User: The target is ribonuclease P protein component from an unclassified Desulfotomaculum.

Target: MSSCFRIIKKNREFRWVFRVGRSVSNSSLVLYIRRNKDSSEKRFGFSVGKKVGKAVVRNRVKRLLKEICRVNKEVFPCGNDYVIIARKSAALENYHTLLDKLFLLLKKNQGGRAAGKASLGKTSLGKT

Starting binder: QDFSPEGEREAKRIIRQIGKVKLSPNVDEKRIDELFDELIEAYSRAAGRNVSPKEGDDYPDFSQEIWDYFFEVYYDYVDEQKANQ

Modelled complex:
Amino acid sequence: MSSCFRIIKKNREFRWVFRVGRSVSNSSLVLYIRRNKDSSEKRFGFSVGKKVGKAVVRNRVKRLLKEICRVNKEVFPCGNDYVIIARKSAALENYHTLLDKLFLLLKKNQGGRAAGKASLGKTSLGKT
Amino acid sequence: QDFSPEGEREAKRIIRQIGKVKLSPNVDEKRIDELFDELIEAYSRAAGRNVSPKEGDDYPDFSQEIWDYFFEVYYDYVDEQKANQ
């Protein structure tokens, strides 16, 4: 429980999250979220492609993202799989910037659900 | 990884097809599934291994590098589509 930080490694797990998961993104990161069957589990996958930089840079970015998720695992609701993809801009960013950007993506997903449209002003009909 | 130029071209083509389907107004998830099966077969040929989908529920685990490559090509495609709008 206290060490429940599981890494997605299997082809089927990544494929499933991409195919059916919901994604939100910004200039530095993409976050996929997919509900899984085990409401007590949360699993994390990380992807850092060659456009982010040389191996040293890619390894640094991946370690930062893993550390962010590990240290802040309580912020990520259970019952989901998360895949975090670094974009080119992530190469220039430090721990705190990546943390803030990832948390904004997580809030964007939760805010859409929490908004429920119960308190919506209804002046704009089209929305994303 | 050790892909031939032909294998790399085939993999990129398939990933871009996945992108086209994923970005469509009415996403055909079954078609995406079929294209992933095709991609796995293309990867297997490029890697010089004989892989049969019928012998297992899942192919041998892709290396992290293969998934990094998938998302790189896919998001290149996504960015191209946004730039062309």
């Amino acid at each position: 429980m206290s060490s429940c930080f599981r890494i997605i490694k299997k082809n089927r797990e990544f494929r499933w999250v991409f195919r059916v998961g919901r994604s939100v993104s910004n200039s530095s990161l993409v976050l996929y979220i997919r509900r899984n069957k085990d409401s007590s589990e949360k699993r994390f996958g990380f992807s850092v492609g060659k456009k982010v930089g040389k191996a040293v840079v890619r390894n640094r970015v991946k370690r930062l993202l893993k550390e962010i998720c590990r240290v802040n695992k309580e912020v990520f609701p259970c019952g989901n799989d998360y895949v975090i993809i670094a974009r080119k801009s992530a190469a220039l960013e430090n721990y705190h910037t990546l943390l803030d950007k990832l948390f904004l993506l997580l809030k964007k997903n939760q805010g859409g659900r929490a908004a429920g449209k119960a308190s919506l002003g209804k002046t704009s009909l089209g929305k994303t | 990884q050790d892909f031939s130029p032909e294998g790399e071209r085939e993999a990129k083509r398939i990933i871009r097809q996945i992108g086209k389907v994923k970005l469509s107004p009415n996403v055909d998830e079954k078609r995406i599934d079929e294209l992933f099966d095709e991609l796995i077969e293309a990867y297997s040929r490029a890697a010089g291994r004989n892989v049969s989908p019928k012998e297992g529920d899942d192919y041998p685990d892709f290396s992290q590098e293969i998934w990094d490559y998938f998302f790189e090509v896919y998001y290149d495609y996504v960015d191209e589509q946004k730039a062309n709008q």

Model: All structures and binding effects discussed here are computed predictions, not measurements.

User: What does the binder change Lys22Arg do in round one?

Model: It is predicted to stabilize the complex greatly. In helix 1, arginine keeps lysine's hydrogen bonds to the backbone of target Phe18 and Arg19 and adds one to Gly21, plausibly because its guanidinium offers more donors. Elsewhere, binder Asp57 gains bonds to the backbone of target Asn11 and Arg12. This becomes the parent.

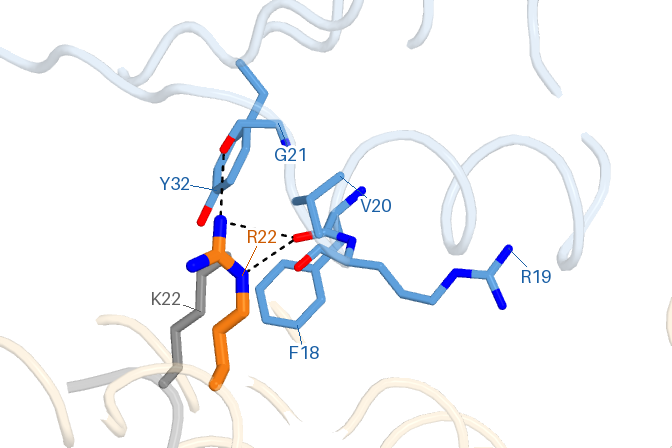
Lys22Arg, with the old side chain gray, the new one orange, and target residues including Phe18 and Gly21 blue. Dashes in these pictures mark polar contacts in a single prediction; the description keeps to bonds found in a majority of the models.

User: What about Ile32His, Phe70Leu and Phe71Asp?

Model: Predicted affinity is far lower, so the parent stays. The variant cannot be placed reliably. The parent's Phe71, in helix 4, rests against target Phe18, Tyr32, Val83 and Ile85, where burying a charge is probably costly, though that change isn't isolated.

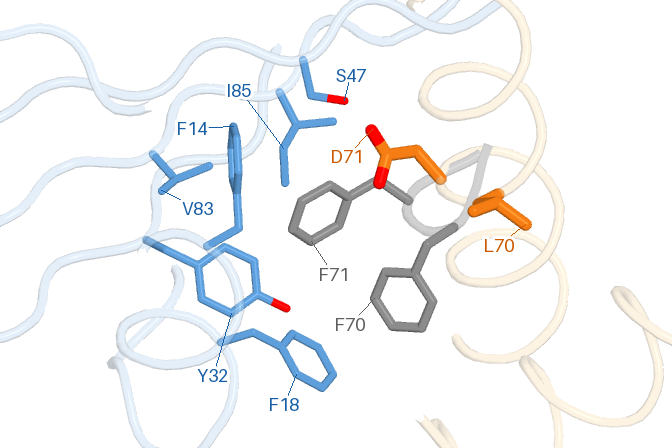
Phe71Asp and Phe70Leu overlaid on the parent's pose, with target Phe18, Tyr32 and Ile85.

User: And Glu29Gln, Phe70Tyr, Phe71Trp and Glu72Asp?

Model: The modelled interaction gets much weaker, and these are dropped. Tryptophan loses target Phe18 and Val83, suggesting a poor fit, while the shorter Asp72 misses the backbone of target Lys51. Gln29 gives up a salt bridge to target Arg19.

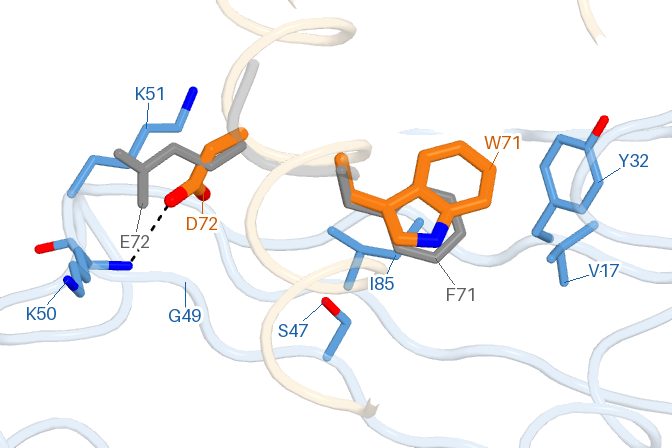
Phe71Trp and Glu72Asp with target Tyr32, Lys50, Lys51 and Ile85.

User: How does Asp61Gln fare?

Model: Predicted affinity is essentially unchanged, and the parent stands. Neither side chain at this helix 4 position touches the target consistently.

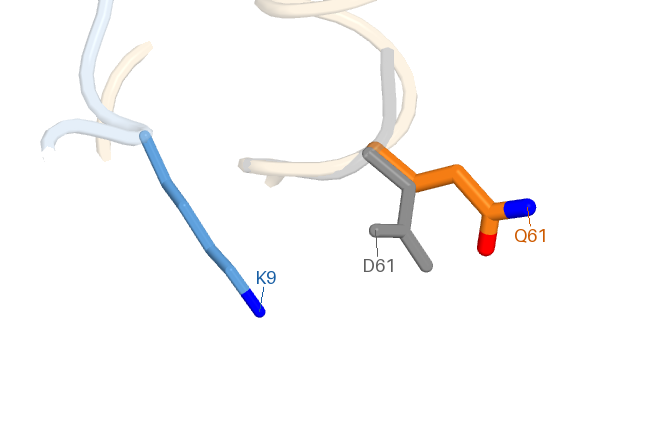
Asp61Gln with target Lys9.

User: Round five combines Ser63Thr, Tyr75His and Asp76Glu. What happens?

Model: This is a better predicted binder and becomes the parent. All three helix 4 positions keep their target partners: Thr63 meets Asn11, His75 touches Val30 and hydrogen-bonds to Tyr32, and Glu76 pairs with Lys51. The longer glutamate also lies against that lysine, which may help, but no single change can be credited.

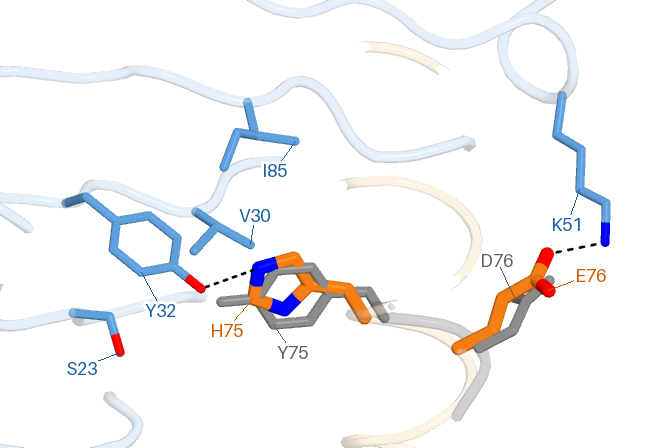
Tyr75His and Asp76Glu with target Val30, Tyr32 and Lys51.

User: What about Asp33Glu, Phe36Leu and Trp67Met?

Model: They are predicted to destabilize the complex greatly and are discarded. Glu33 and Leu36 keep their partners, but methionine loses Trp67's hydrogen bond to target Asn11 and its contact with Arg15 and Phe18. A slim, flexible chain probably cannot replace the broad indole and its donor.

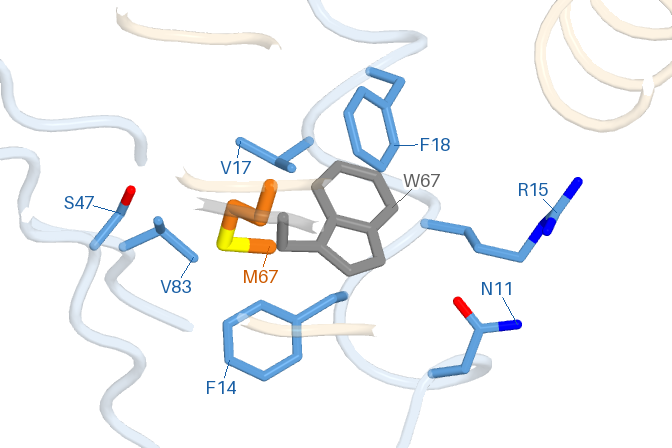
Trp67Met with target Asn11, Phe14, Arg15 and Phe18.

User: And Arg22Lys, Glu29Gln, Phe36Leu and Gly56Ala?

Model: The modelled interaction gets stronger, and all four carry forward. In helix 2, Gln29 trades the salt bridge with target Arg19 for hydrogen bonds to its backbone and side chain. In helix 3, Ala56 adds contact with target Asn11. These gains may outweigh Lys22 losing target Gly21 and Leu36 losing target Phe18.

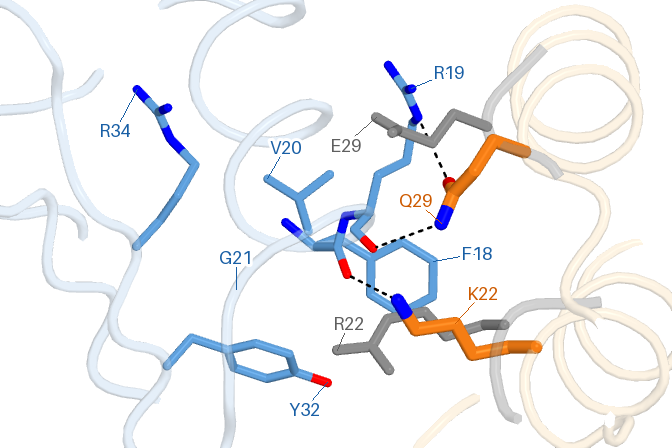
Arg22Lys and Glu29Gln with target Phe18, Arg19 and Gly21.

User: What do Asp33Glu, Asp37Asn and Phe70Leu do?

Model: Predicted affinity holds about level, so the parent remains. Glu33 preserves the salt bridges to target Arg15 and Arg19, Asn37 replaces a bridge to Arg15 with a hydrogen bond, and Leu70 still meets target Phe18. Each seems an adequate substitute.

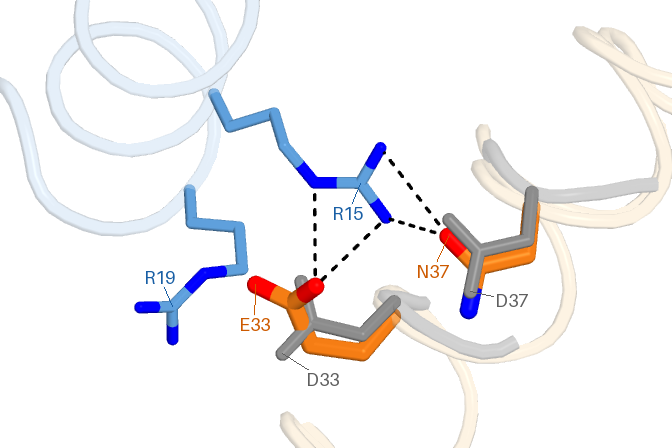
Asp33Glu and Asp37Asn with target Arg15 and Arg19.

User: Round nine brings Leu36Ile, Asp37Glu, Tyr74Glu and Asp79Leu. What follows?

Model: A much poorer predicted binder, which is set aside. Binder positions 37 and 79 lose their salt bridges to target Arg15 and Arg87. Glu74 also puts a charge against target Phe18, where an aromatic ring probably fits better.

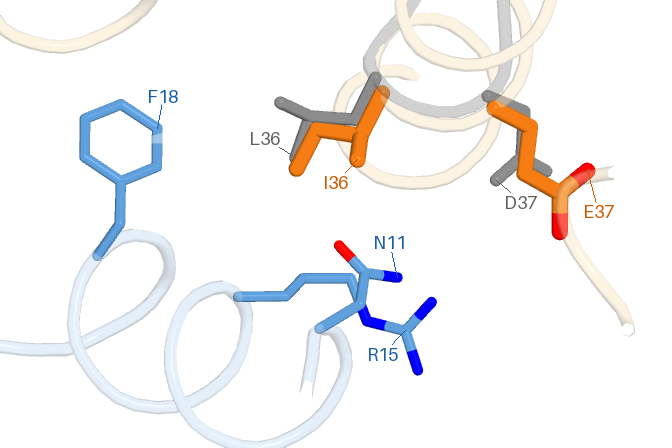
Leu36Ile and Asp37Glu with target Asn11, Arg15 and Phe18.

User: How about Lys22Tyr, Asp33Ala, Phe70Leu and Glu76Ile?

Model: The modelled interaction is about as strong as before, and the parent stays. Tyr22 loses lysine's hydrogen bonds, while Ala33 and Ile76 lose salt bridges to target Arg15, Arg19 and Lys51. New contact between binder Leu36 and target Phe18 and Arg19 may compensate, but the contacts don't fully explain this tolerance.

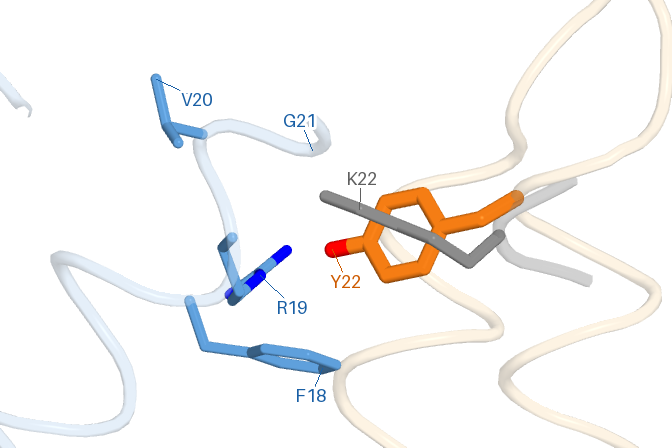
Lys22Tyr with target Phe18, Arg19 and Gly21.

User: And Asp57Arg, Asp68Glu and Glu72Asp?

Model: Predicted affinity is lower, so none is kept. Arg57 loses aspartate's bonds to the backbone of target Asn11 and Arg12. Glu68 exchanges hydrogen bonds to target Ser47 and Val48 for a salt bridge with Lys62, while Asp72 retains glutamate's contacts here.

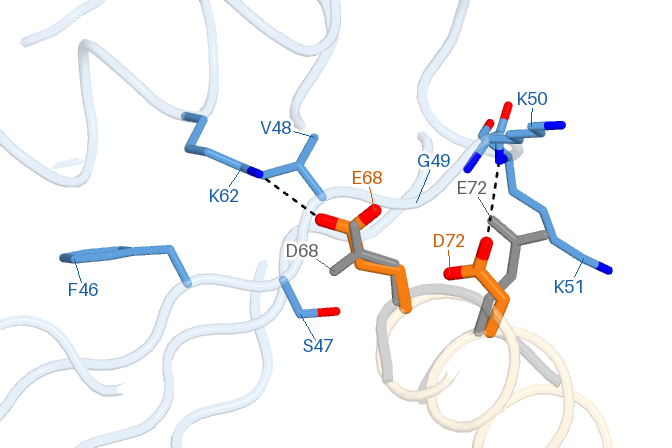
Asp68Glu and Glu72Asp with target Ser47, Val48, Lys51 and Lys62.

User: What comes of Lys22Arg, Asp57Leu and Asp68Asn?

Model: This is expected to be a weaker binder and is not adopted. Asn68 preserves aspartate's hydrogen bonds, and binder Arg22 bonds to target Gly21 instead of Arg19. Leu57 is the likelier liability: it touches target Asn11, but its side chain cannot accept hydrogen bonds.

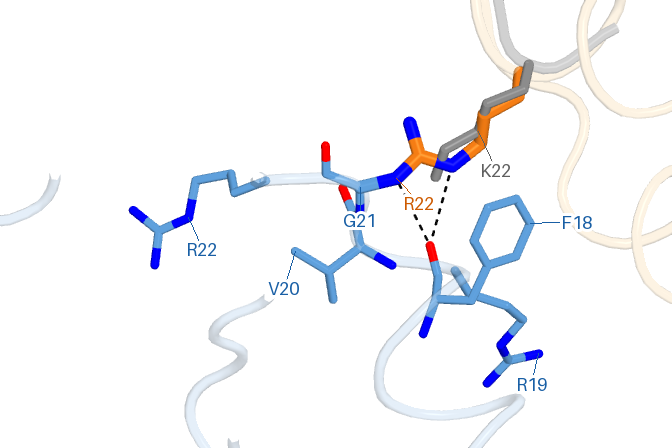
Lys22Arg with target Phe18, Arg19 and Gly21.

User: Round thirteen has Leu36Ile, Trp67Asp, Phe71Val and His75Tyr. How does it fare?

Model: The set is predicted to destabilize the complex severely, leaving the parent in place. The binder shifts, Asp67 loses tryptophan's target partners, and Val71 retains only target Ile85. Removing two large rings probably undoes the hydrophobic center of the interface.

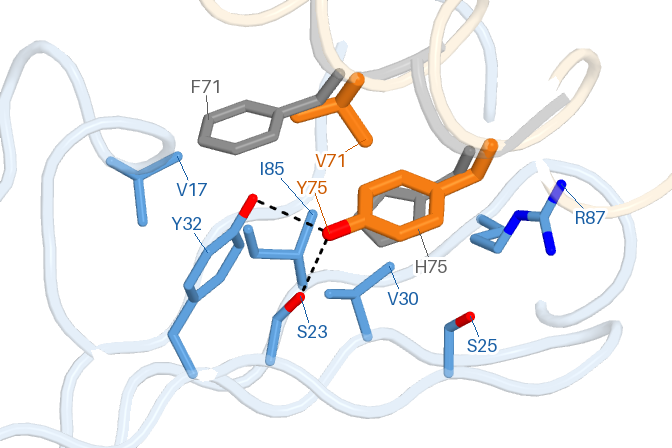
His75Tyr and Phe71Val, with the parent overlaid on the new pose, and target Val30, Tyr32 and Ile85.

User: What about Gln29Glu, Ala56Ile and Glu76Asp?

Model: Predicted affinity barely moves, and the parent is retained. Glu29 swaps hydrogen bonds for a salt bridge with target Arg19, Ile56 still touches target Asn11, and Asp76 still pairs with target Lys51. Neither Gln29 nor Glu76 therefore looks essential.

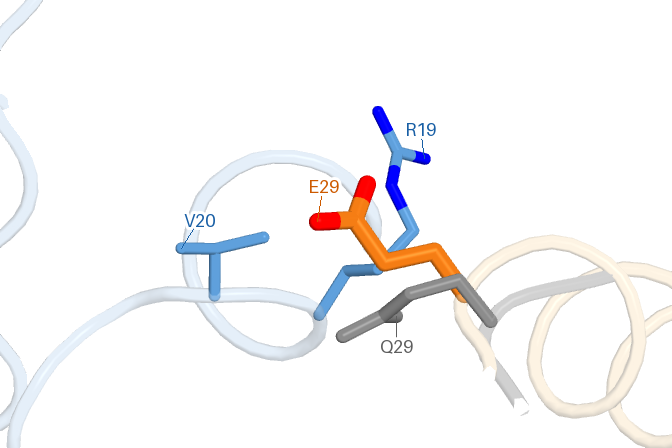
Gln29Glu with target Arg19 and Val20.

User: And Asp2Ala, Leu36Phe, Asp57Arg and Gln64Lys?

Model: The modelled interaction gets far weaker, so all are dropped. Lys64 loses glutamine's bond to the backbone of target Phe46 and sits near target Lys62, where repulsion is likely. Arg57 again forfeits aspartate's bonds. Phe36 regains target Phe18, and binder position 2, in a loop, makes no lasting contact either way.

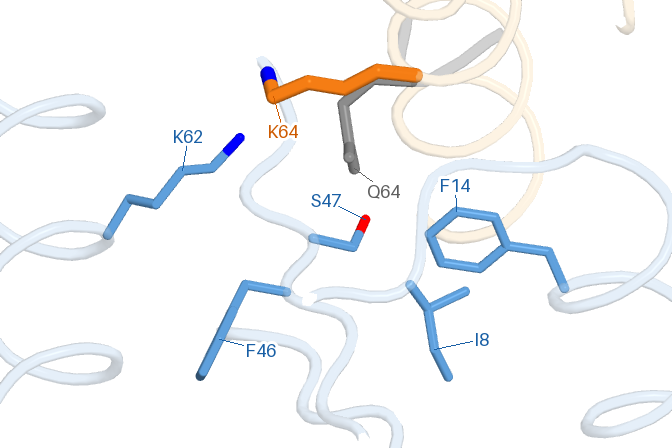
Gln64Lys with target Phe46 and Lys62.

User: What do Gln29Glu, Ala56Leu, Phe71Leu and His75Tyr give?

Model: A much poorer predicted binder, so the parent stands. Leu71 loses target Tyr32 and Val83, Tyr75 also loses Tyr32, and Glu29 lacks the hydrogen bonds to target Arg19. Since earlier parents carry Glu29 and Tyr75, and Leu56 still meets target Asn11, the missing ring at 71 is the leading suspect.

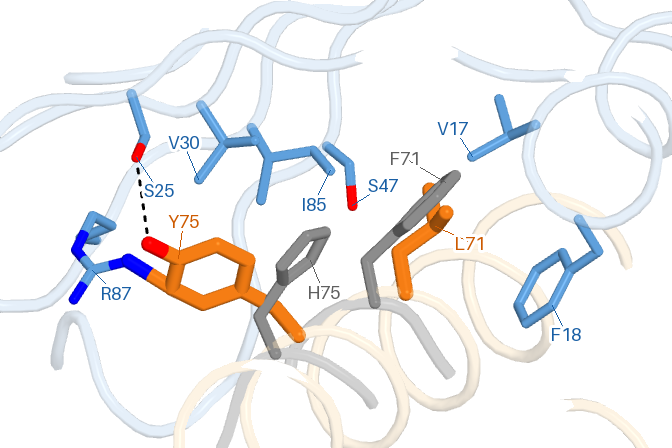
Phe71Leu and His75Tyr with target Phe18, Val30, Ile85 and Arg87.

User: What does Asp57Arg do alone?

Model: Predicted affinity is lower, and the change is not kept. Contact with target Lys10 and bonds to the backbone of Asn11 and Arg12 disappear, and binder Ala56 loses Asn11 too. This positively charged stretch seems to prefer an acceptor, which neither arginine nor leucine supplies.

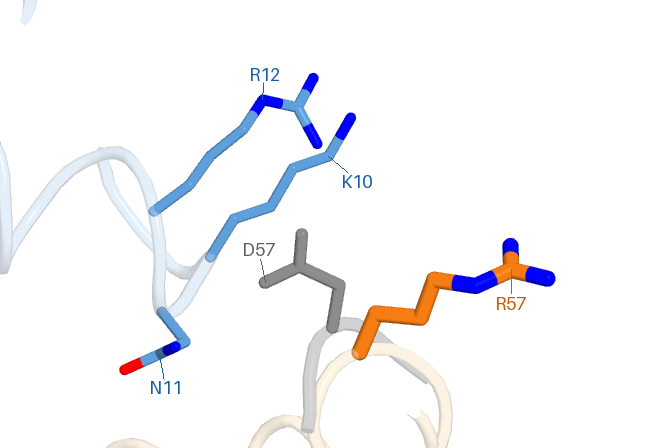
Asp57Arg with target Lys10, Asn11 and Arg12.

User: Which design comes out best?

Model: The round seven design, expected to be a far stronger binder than the start. It carries Glu29Gln, Phe36Leu, Gly56Ala, Ser63Thr, Tyr75His and Asp76Glu, with position 22 back to lysine.

Its sequence: QDFSPEGEREAKRIIRQIGKVKLSPNVDQKRIDELLDELIEAYSRAAGRNVSPKEADDYPDFTQEIWDYFFEVYHEYVDEQKANQ

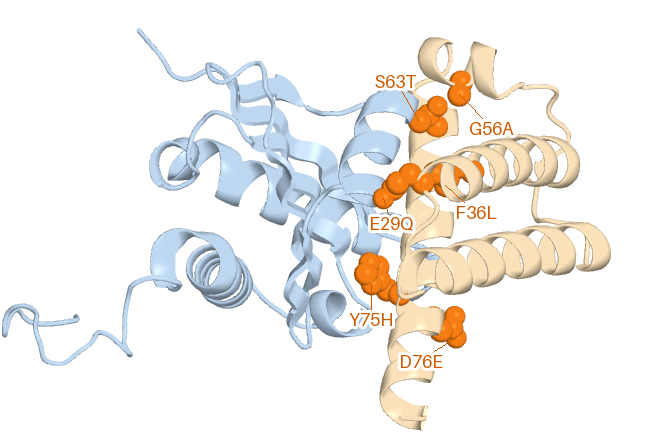
The final complex, with the target pale blue, the binder pale orange, and side chains differing from the start as orange spheres.

User: What does this target want from a binder?

Model: The predictions favor an aromatic center: binder Trp67 against target Phe14, Arg15 and Phe18, and binder Phe71 against target Phe18, Tyr32, Val83 and Ile85. Around it, they favor polar side chains that bond to the target's backbone, namely Asp57, Gln64, Asp68 and Glu72. Acidic binder residues at 33, 37, 76 and 79 complement the target's arginines and lysine, though the first three tolerate some neutral replacements, and position 70 accepts leucine.

The clearest thing to avoid is arginine at binder position 57. Judging from combined changes, the predictions also disfavor replacing Trp67 or Phe71, putting an acid at 74, or placing a positive charge at 64, beside target Lys62.